Recognition of ribosomal protein bL21 by a nanobody

The surface that this nanobody covered on bL21, a protein of the large ribosomal subunit, consisted mostly of β-strands, together with a short connecting loop. Such a surface offers a partner backbone groups for hydrogen bonding as well as a mixture of nonpolar and charged side chains.

Target sequence: MYAIIESGGKQYKVQEGSAINVEKLDAEVGTTVEISKVLLVGNDGKVTVGTPVVEGSKVVAKILEHGKAKKVIAFRYKPKKHVRVKKGHRQPYTKIAIESISI

Starting nanobody: EVQLVESGGRLVRTGGSLRLSCAASGRTDSIDNMGWFRQAPGKEREVVAAIFSGGDTTWHADFVKGRFTISRDNAKNTVYLQMNSLKPEDTAVYYCAAADGEDYGSEYDYWGQGTQVTVSS

In silico complex, binder last:
């Protein structure tokens, strides 16, 4: 089962037991948040599309960390290949663990 | 760049126990999340358990809570799935997966080949 959620004006595909980076949320690390802007739920080949949201659905997520996107440490990237390094691409983010998706 | 090798899958009786191992090799210092998935014949692959942020936080699917435990040996870059009180419904190919901490999606980027677990009556 997966869901498409909206948070901070951006959309994300999420599934239980995964972690993603989203636009920064004002929540303490280690707490849980509920995301009710669920635009779509896919389950076992069936898709439920929201109008605009899937009513009665929610995604429960745990805050793992807050950070900023930054230049990657050089030893991690091969110097002779392109690296996704952009000045000003240090966007604040929150990493969340997806604990449950319910309808 | 990252290679995952599962081991430990075999035939066990109902009520038995089994421990799966997943050894990660290659550029493992950027791996942030690791997890166990399973796929039974004719079913979609489903997440079983995950371990995040170097082992600080774990997650287990409701259908395995109290029976399965994910853990990590940071020194060996190895993740384990301890499986207790096994049921026939746990019969599946079990996959290890890992996500790069710099990826901006929810998808696991690296996958093992899978190990077969069969639970008999």
């Amino acid at each position: 089962m997966y869901a498409i959620i909206e948070s901070g004006g951006k959309q994300y595909k999420v599934q239980e037991g995964s972690a993603i980076n989203v636009e920064k949320l004002d929540a303490e690390v280690g707490t849980t948040v509920e995301i009710s802007k669920v635009l779509l739920v896919g389950n076992d080949g069936k898709v439920t599309v929201g109008t605009p949201v899937v009513e009665g659905s929610k995604v429960v997520a745990k805050i793992l960390e807050h950070g900023k996107a930054k230049k990657v440490i050089a030893f991690r990237y091969k110097p002779k290949k392109h690296v996704r390094v952009k000045k000003g691409h240090r966007q604040p983010y929150t990493k969340i663990a997806i604990e449950s998706i319910s309808i | 760049e990252v290679q995952l090798v599962e081991s430990g899958g075999r035939l066990v009786r109902t009520g038995g126990s089994l421990r799966l191992s997943c050894a990660a090799s290659g550029r493992t210092d950027s791996i942030d999340n690791m997890g166990w998935f399973r796929q039974a014949p004719g079913k979609e692959r489903e997440v079983v358990a995950a371990i995040f942020s170097g082992g600080d936080t774990t997650w287990h699917a409701d259908f395995v809570k109290g029976r399965f435990t994910i853990s990590r040996d940071n020194a060996k870059n190895t993740v384990y799935l301890q499986m207790n009180s096994l049921k026939p419904e746990d019969t599946a190919v079990y996959y290890c997966a890992a996500a790069d901490g710099e990826d901006y999606g929810s998808e696991y980027d690296y996958w093992g080949q899978g190990t077969q677990v069969t639970v008999s009556s």

Nothing was measured at the bench: all structures and effects on binding were computed. Residues are numbered sequentially along each chain, not by an antibody scheme.

In the starting model, the binder's CDR2 lay against target residues Glu16 to Ala19, Leu64, Ala97 and Glu99. CDR3 hydrogen-bonded to the target backbone at Lys13 and Gly17, and Asp32 of CDR1 formed a salt bridge with target Lys95. Each step mutated the best design so far, called the reference, and was compared with it.

Step 1. W59N replaced a CDR2 tryptophan that lay against target Glu16, Gly17 and Glu99 and hydrogen-bonded to the Glu99 backbone, while D100E lengthened a CDR3 aspartate paired with target Arg76. With both in place, the target was predicted to be engaged far worse than by the reference, and the pair was dropped. The variant could not be placed reliably on the target. Loss of the broad indole surface was a plausible cause, although the two mutations were not separated.

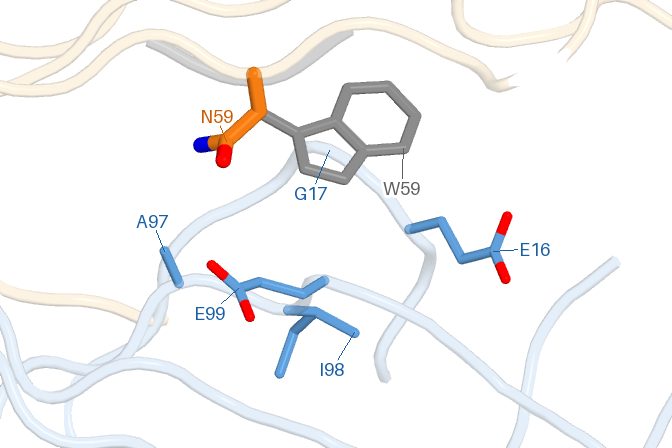
W59N laid onto the earlier design's pose, with the old side chain gray, the new one orange, and target Glu16, Gly17, Ala97, Ile98 and Glu99 blue. Here and below, any dashes link polar atoms that lie close in one sampled model; only those that persist from model to model count as bonds in the text.

Step 2. F52Y added a hydroxyl to the CDR2 ring that rested on target Gly17, Ser18, Ala19, Leu64 and Ala97. Predicted binding after this mutation was on par with that of the reference, so Phe52 stayed. Tyr52 preserved most of the packing and hydrogen-bonded to the Gly17 backbone. The new bond may only have repaid the cost of taking the hydroxyl out of water.

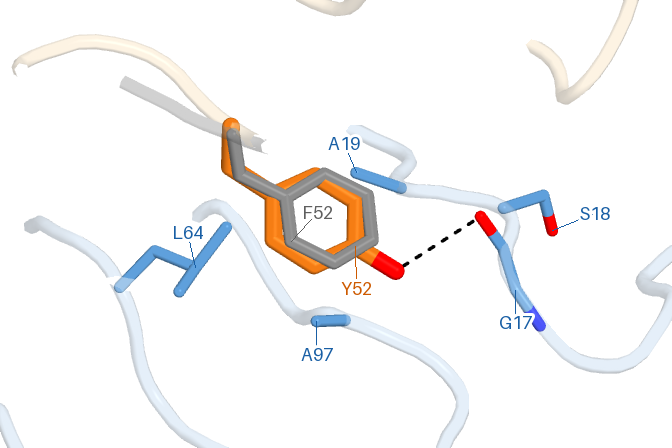
F52Y beside target Gly17, Ser18, Ala19, Leu64 and Ala97.

Step 3. G101E and E102G exchanged neighbours in CDR3, where Gly101 grazed target Asn21 and Lys95 and Glu102 had no lasting partner. The exchange yielded a binder computed to be about equivalent to the reference, and it was not kept. Glu101 found no stable contact, Gly102 brushed Asn21, and binder Asn33 gained a hydrogen bond to Lys95. The carboxylate seemed to contribute little from either position.

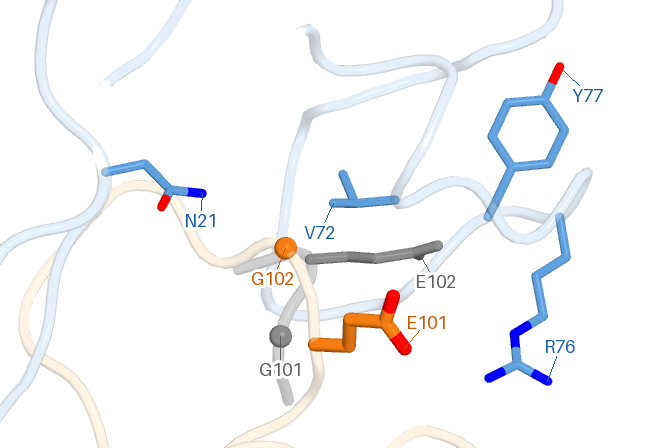
G101E and E102G with target Asn21, Val72, Arg76 and Tyr77.

Step 4. G101A added a methyl group to the same glycine, at the fringe of target Asn21 and Lys95. With it in place, the modelled binder engaged the target about as well as the reference, which remained unchanged. Ala101 made no persistent contact, so the methyl probably had nothing to bury itself against.

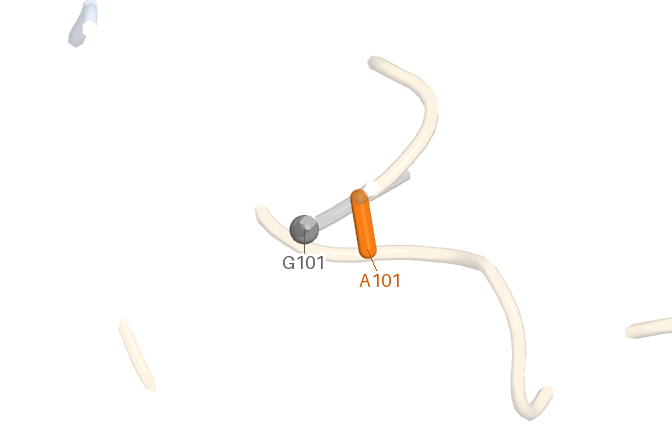
G101A, with no target residue near enough to be drawn.

Step 5. S106A removed the hydroxyl of a CDR3 serine that hydrogen-bonded to the backbone of target Lys13 and leaned on Ile20. Binding afterwards was predicted to be level with that of the reference, and the serine was retained. Ala106 only skimmed target Lys13 to Gln15 and Ser18 to Ile20, which suggested that the serine's firmer contacts had been worth little in this pose.

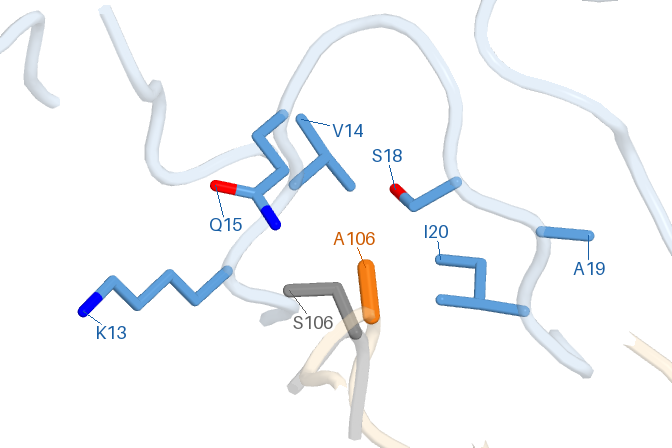
S106A with target Lys13 to Gln15 and Ser18 to Ile20.

Step 6. S53G in CDR2 and D103E in CDR3 altered residues in light contact with target Leu64 and Asn21, respectively. Together they gave a binder expected to match the reference, and neither was carried forward. Gly53 had no regular partner, while the Glu103 backbone hydrogen-bonded to Asn21. Binder Tyr104 also met target Gln91, and binder Gly105 paired with the Asn21 backbone, but Ser106 lost its bond to target Lys13. The gains and losses may have cancelled.

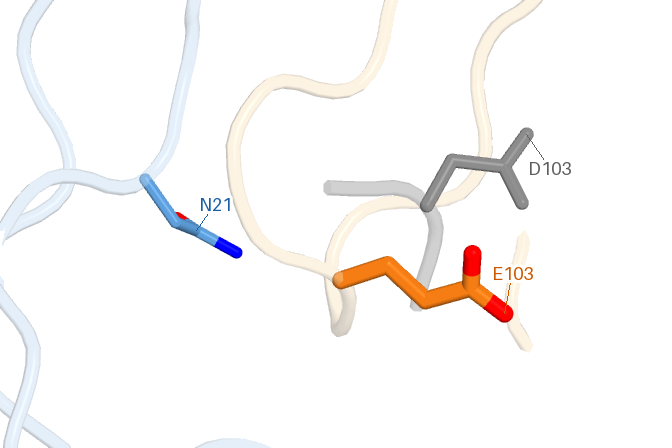
D103E beside target Asn21.

Step 7. F52R put a charge in place of the ring seated on target Gly17 to Ala19, Leu64 and Ala97, and G101H enlarged the glycine near target Asn21 and Lys95. With these mutations, predicted engagement of the target was far worse than for the reference, and both were discarded. No dependable pose emerged. A guanidinium group would be costly to bury on this largely nonpolar patch, though the histidine could have contributed too.

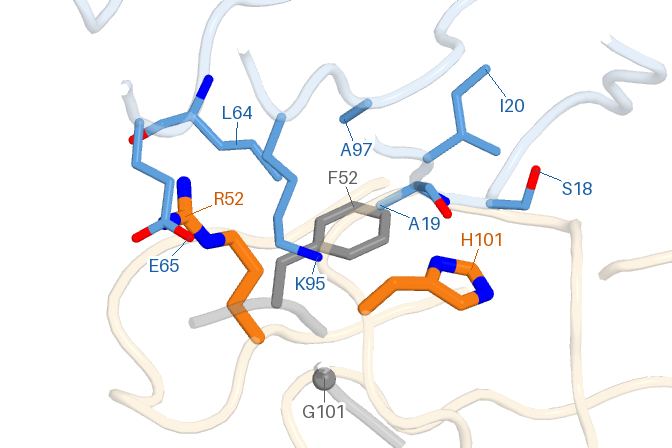
F52R and G101H laid onto the earlier design's pose, near target Ser18 to Ile20, Leu64, Glu65, Lys95 and Ala97.

Step 8. G105S gave a side chain to a CDR3 glycine that lightly touched target Ala19 and Ile20. Computed binding after G105S was better than that of the reference, and this variant became the new reference. Ser105 touched the same residues just as lightly. Elsewhere, the backbone of binder Gly101 gained a hydrogen bond to target Lys95, and binder Asp109 formed a salt bridge with target Lys78. Because serine is less flexible than glycine, it may have acted indirectly, by favouring a useful loop shape.

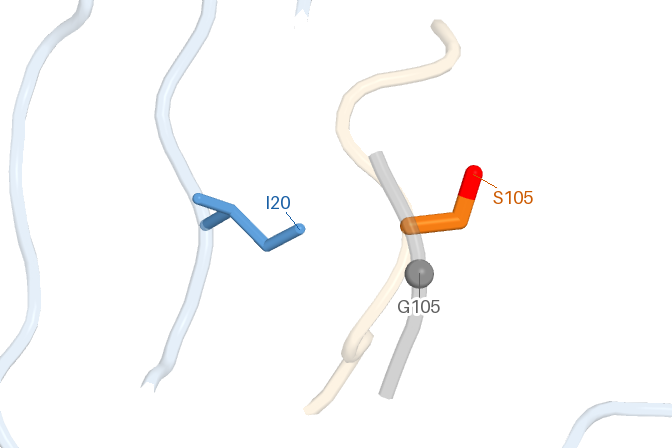
G105S beside target Ile20.

Step 9. N33Q lengthened a CDR1 residue that just reached target Ala19, and E107I replaced a CDR3 glutamate in marginal contact with target Lys13 and Gln15. The pair yielded a far tighter predicted binder, which became the reference. Gln33 lay against target Ser18 and hydrogen-bonded to the Ala19 backbone, while Ile107 packed against Lys13 and Val14. The pose shifted: framework Val47 met target Glu16 and Gly17, and binder Trp59 gained a hydrogen bond to target Glu99 while leaving Glu16. Binder Asp32 lost its salt bridge and Ala50 its contact with target Gly17. A longer reach at position 33 and nonpolar burial at 107 were both reasonable explanations, but their shares could not be told apart.

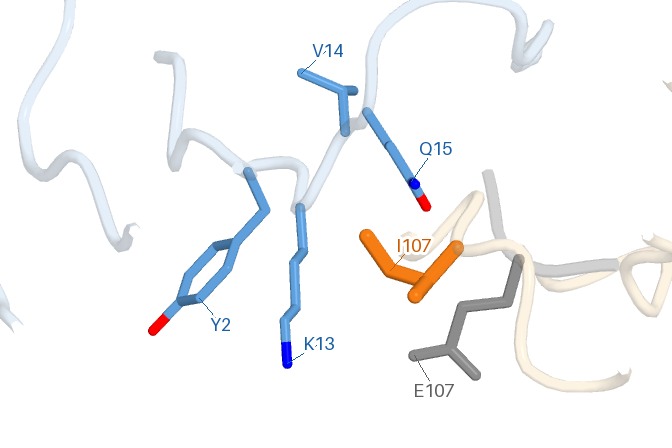
E107I with target Tyr2, Lys13, Val14 and Gln15.

Step 10. F52I substituted a branched aliphatic side chain for the ring that now covered target Ser18, Ala19, Leu64 and Ala97. With Ile52 in place, the target was engaged far worse in the model than by the reference, so Phe52 was kept. Isoleucine contacted Ala19 and Lys95 but gave up the rest of the patch. Binder Trp59 lost its hydrogen bond to target Glu99, although Ser106 gained one to the target's Ala19 backbone. Since tyrosine had been tolerated, the site appeared to need the reach and flat face of a ring as well as nonpolar character.

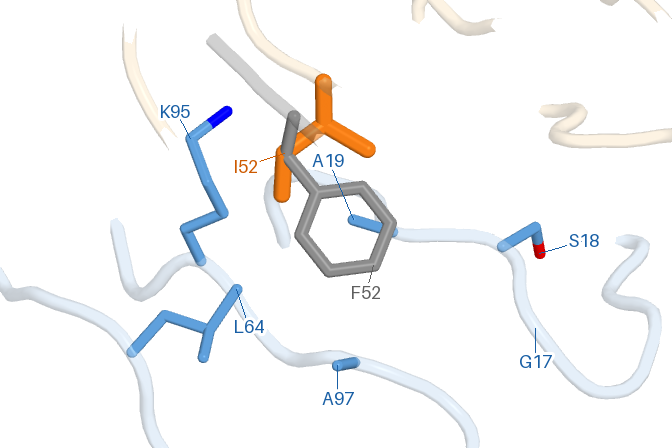
F52I among target Gly17 to Ala19, Leu64, Lys95 and Ala97.

Step 11. Y104H changed a CDR3 tyrosine that rested on target Lys10 and Tyr12 and made a backbone-to-backbone hydrogen bond with Lys13. Predicted binding after the mutation was worse than that of the reference, and it was set aside. His104 kept those contacts and added a hydrogen bond to the backbone of target Gln11, so the contacts alone did not explain the loss. A smaller, more polar ring may have suited this surface less well.

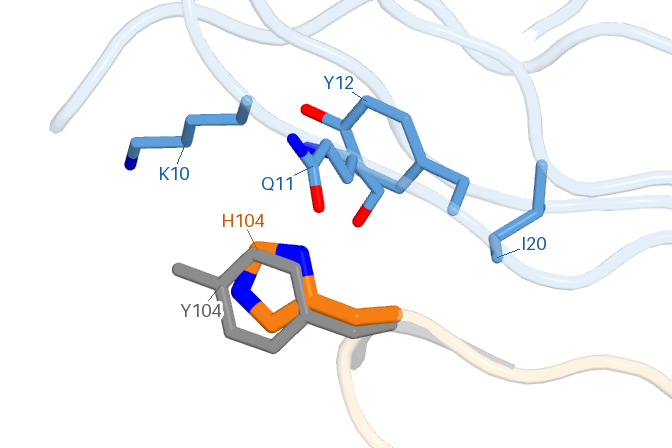
Y104H with target Lys10, Gln11, Tyr12 and Ile20.

Step 12. F52Y revisited the ring on target Ser18, Ala19, Leu64 and Ala97, this time with A99V at a CDR3 position lacking any regular target contact. The result was a binder predicted to be equivalent to the reference, and neither mutation was adopted. Tyr52 kept the packing and again bonded to the backbone of target Gly17, while Val99 remained unengaged. Binder Gln33 moved its packing from Ser18 to Ala19, and binder Ser106 bonded to the Ala19 backbone. As in step 2, additional hydrogen bonds brought no evident advantage.

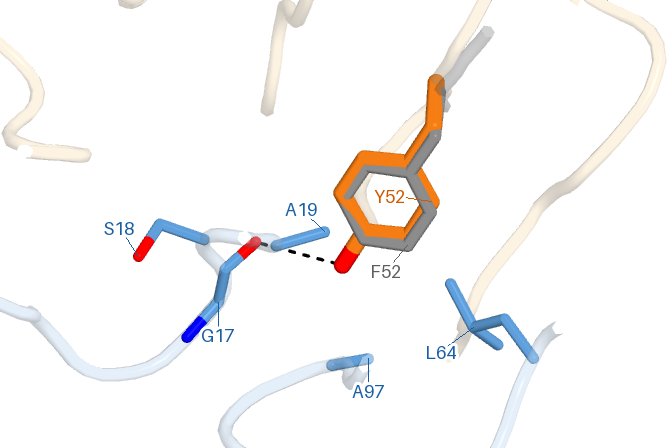
F52Y against target Gly17 to Ala19, Leu64 and Ala97.

Step 13. Y104L replaced the ring lying on target Lys10 and Tyr12, and S106Y enlarged a serine that now contacted target Ile20 and hydrogen-bonded to Ser18 through both side chain and backbone. Both binder residues also paired with the backbone of target Lys13. With the two mutations in place, the target was predicted to be engaged better, and the variant became the reference. Leu104 and Tyr106 retained the packing partners and backbone bonds, although the serine's side-chain bond disappeared. In CDR2, Thr57 gained a hydrogen bond to target Glu65 and contact with Lys95, and Trp59 reached target Ala97. Binder Phe52 withdrew from Ser18 and Ala97, and binder Gln33 from Ser18. A better fit along the strands may have resettled the interface, but neither mutation could be credited alone.

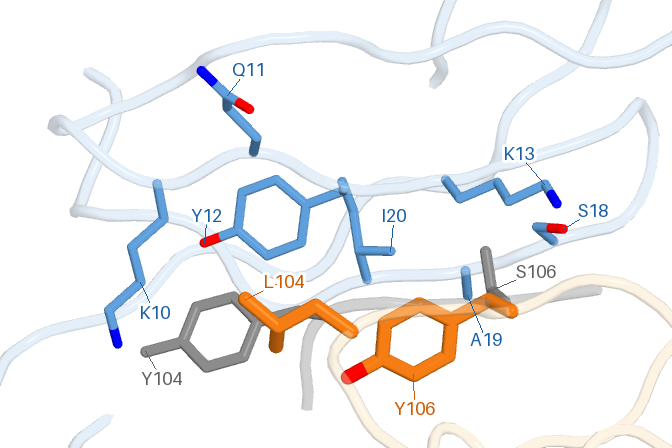
Y104L and S106Y with target Lys10 to Lys13 and Ser18 to Ile20.

Step 14. T58P altered a CDR2 threonine that grazed target Leu64, and S105T added a methyl to the CDR3 serine now lying against target Lys13. Modelled binding after these mutations was far worse than that of the reference, which stood. The complex was too uncertain for contacts to be assigned. Proline might have distorted the backbone between binder Thr57 and Trp59, or the branched threonine might have crowded CDR3.

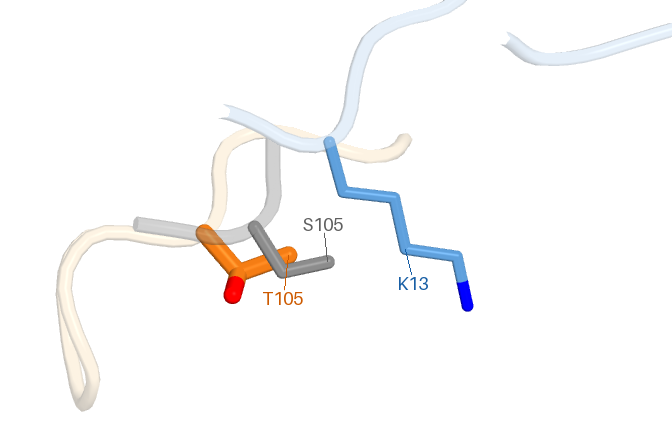
S105T laid onto the earlier design's pose, beside target Lys13.

Step 15. L104Y restored tyrosine where leucine contacted target Lys10 and Tyr12, and I107T placed a smaller, polar residue where isoleucine covered target Lys13, Val14 and Gln15. Applied together, they yielded a looser predicted binder than the reference and were not kept. Tyr104 held on to Tyr12 and the Lys13 backbone but lost Lys10, whereas Thr107 touched the same residues as isoleucine. Poorer nonpolar burial at either position could have been responsible.

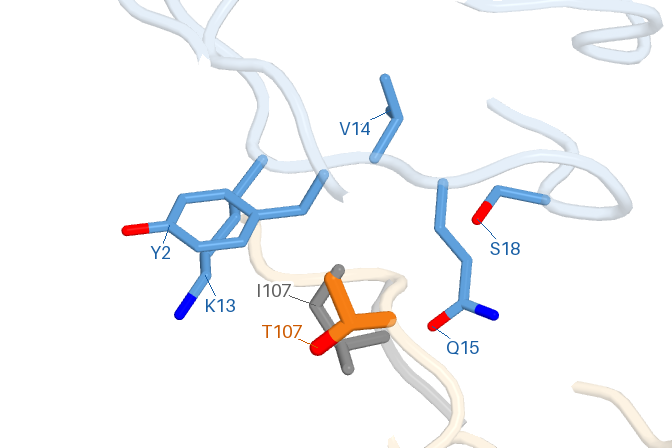
I107T with target Tyr2, Lys13, Val14, Gln15 and Ser18.

Step 16. L104M changed the leucine on target Lys10 and Tyr12, and Y108L removed a CDR3 ring that lay over target Gln15 and Gly17 and hydrogen-bonded to the Gly17 backbone. With both in place, computed engagement of the target was far worse than for the reference, and they were rejected. No trustworthy pose was obtained. Loss of the tyrosine's ring and hydroxyl was a likely cause, but an effect of the flexible methionine could not be excluded.

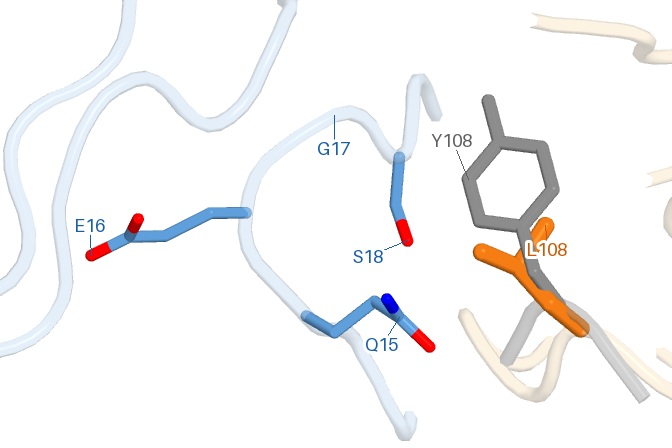
Y108L laid onto the earlier design's pose, with target Gln15, Glu16, Gly17 and Ser18.

The best design overall came from step 13 and carried N33Q, Y104L, G105S, S106Y and E107I. It was predicted to bind far better than the starting nanobody, and its interface was modelled with confidence.

Final nanobody: EVQLVESGGRLVRTGGSLRLSCAASGRTDSIDQMGWFRQAPGKEREVVAAIFSGGDTTWHADFVKGRFTISRDNAKNTVYLQMNSLKPEDTAVYYCAAADGEDLSYIYDYWGQGTQVTVSS

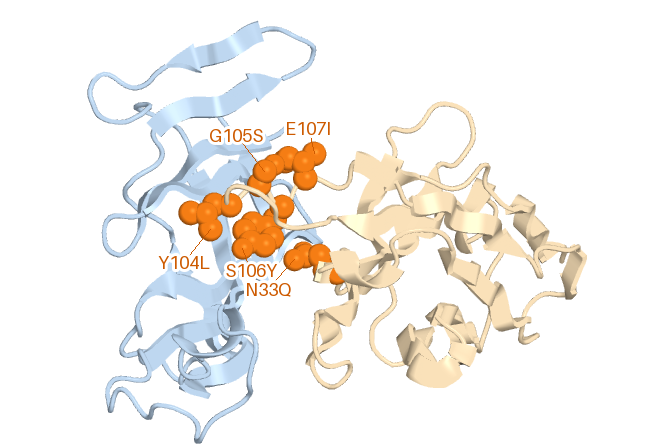
The whole final complex, with the target pale blue, the binder pale orange, and side chains that differ from the start as orange spheres.

The predictions favoured a binder whose CDR3 followed the target from Lys10 to Ile20, anchored by hydrogen bonds from its own backbone to target Lys13, Gln15 and Ser18. The preferred combination had leucine at binder position 104 against target Lys10 and Tyr12, a small serine at 105, tyrosine at 106 over target Ile20, nonpolar isoleucine at 107 along target Lys13 to Gln15, and tyrosine at 108 over target Gln15 and Gly17. In CDR1, Gln33 supplied an amide that reached the backbone of target Ala19. Of the retained mutations, only G105S showed its predicted benefit alone.

CDR2 carried the other side of the interface, supported by framework Val47. There the models favoured an aromatic ring at 52, phenylalanine or tyrosine, over target Ala19 and Leu64, and the best design kept Thr57 bonded to target Glu65 and Trp59 spread across target Leu64, Ala97 and Glu99. They argued directly against isoleucine at 52 and histidine at 104. Paired mutations gave less specific warnings against a charge at 52, loss of the rings at 59 or 108, proline at 58, and threonine at 105 or 107. Changes at binder positions 53, 99 and 101 to 103 brought no predicted gain, and an added hydrogen bond was not in itself a sign of tighter predicted binding.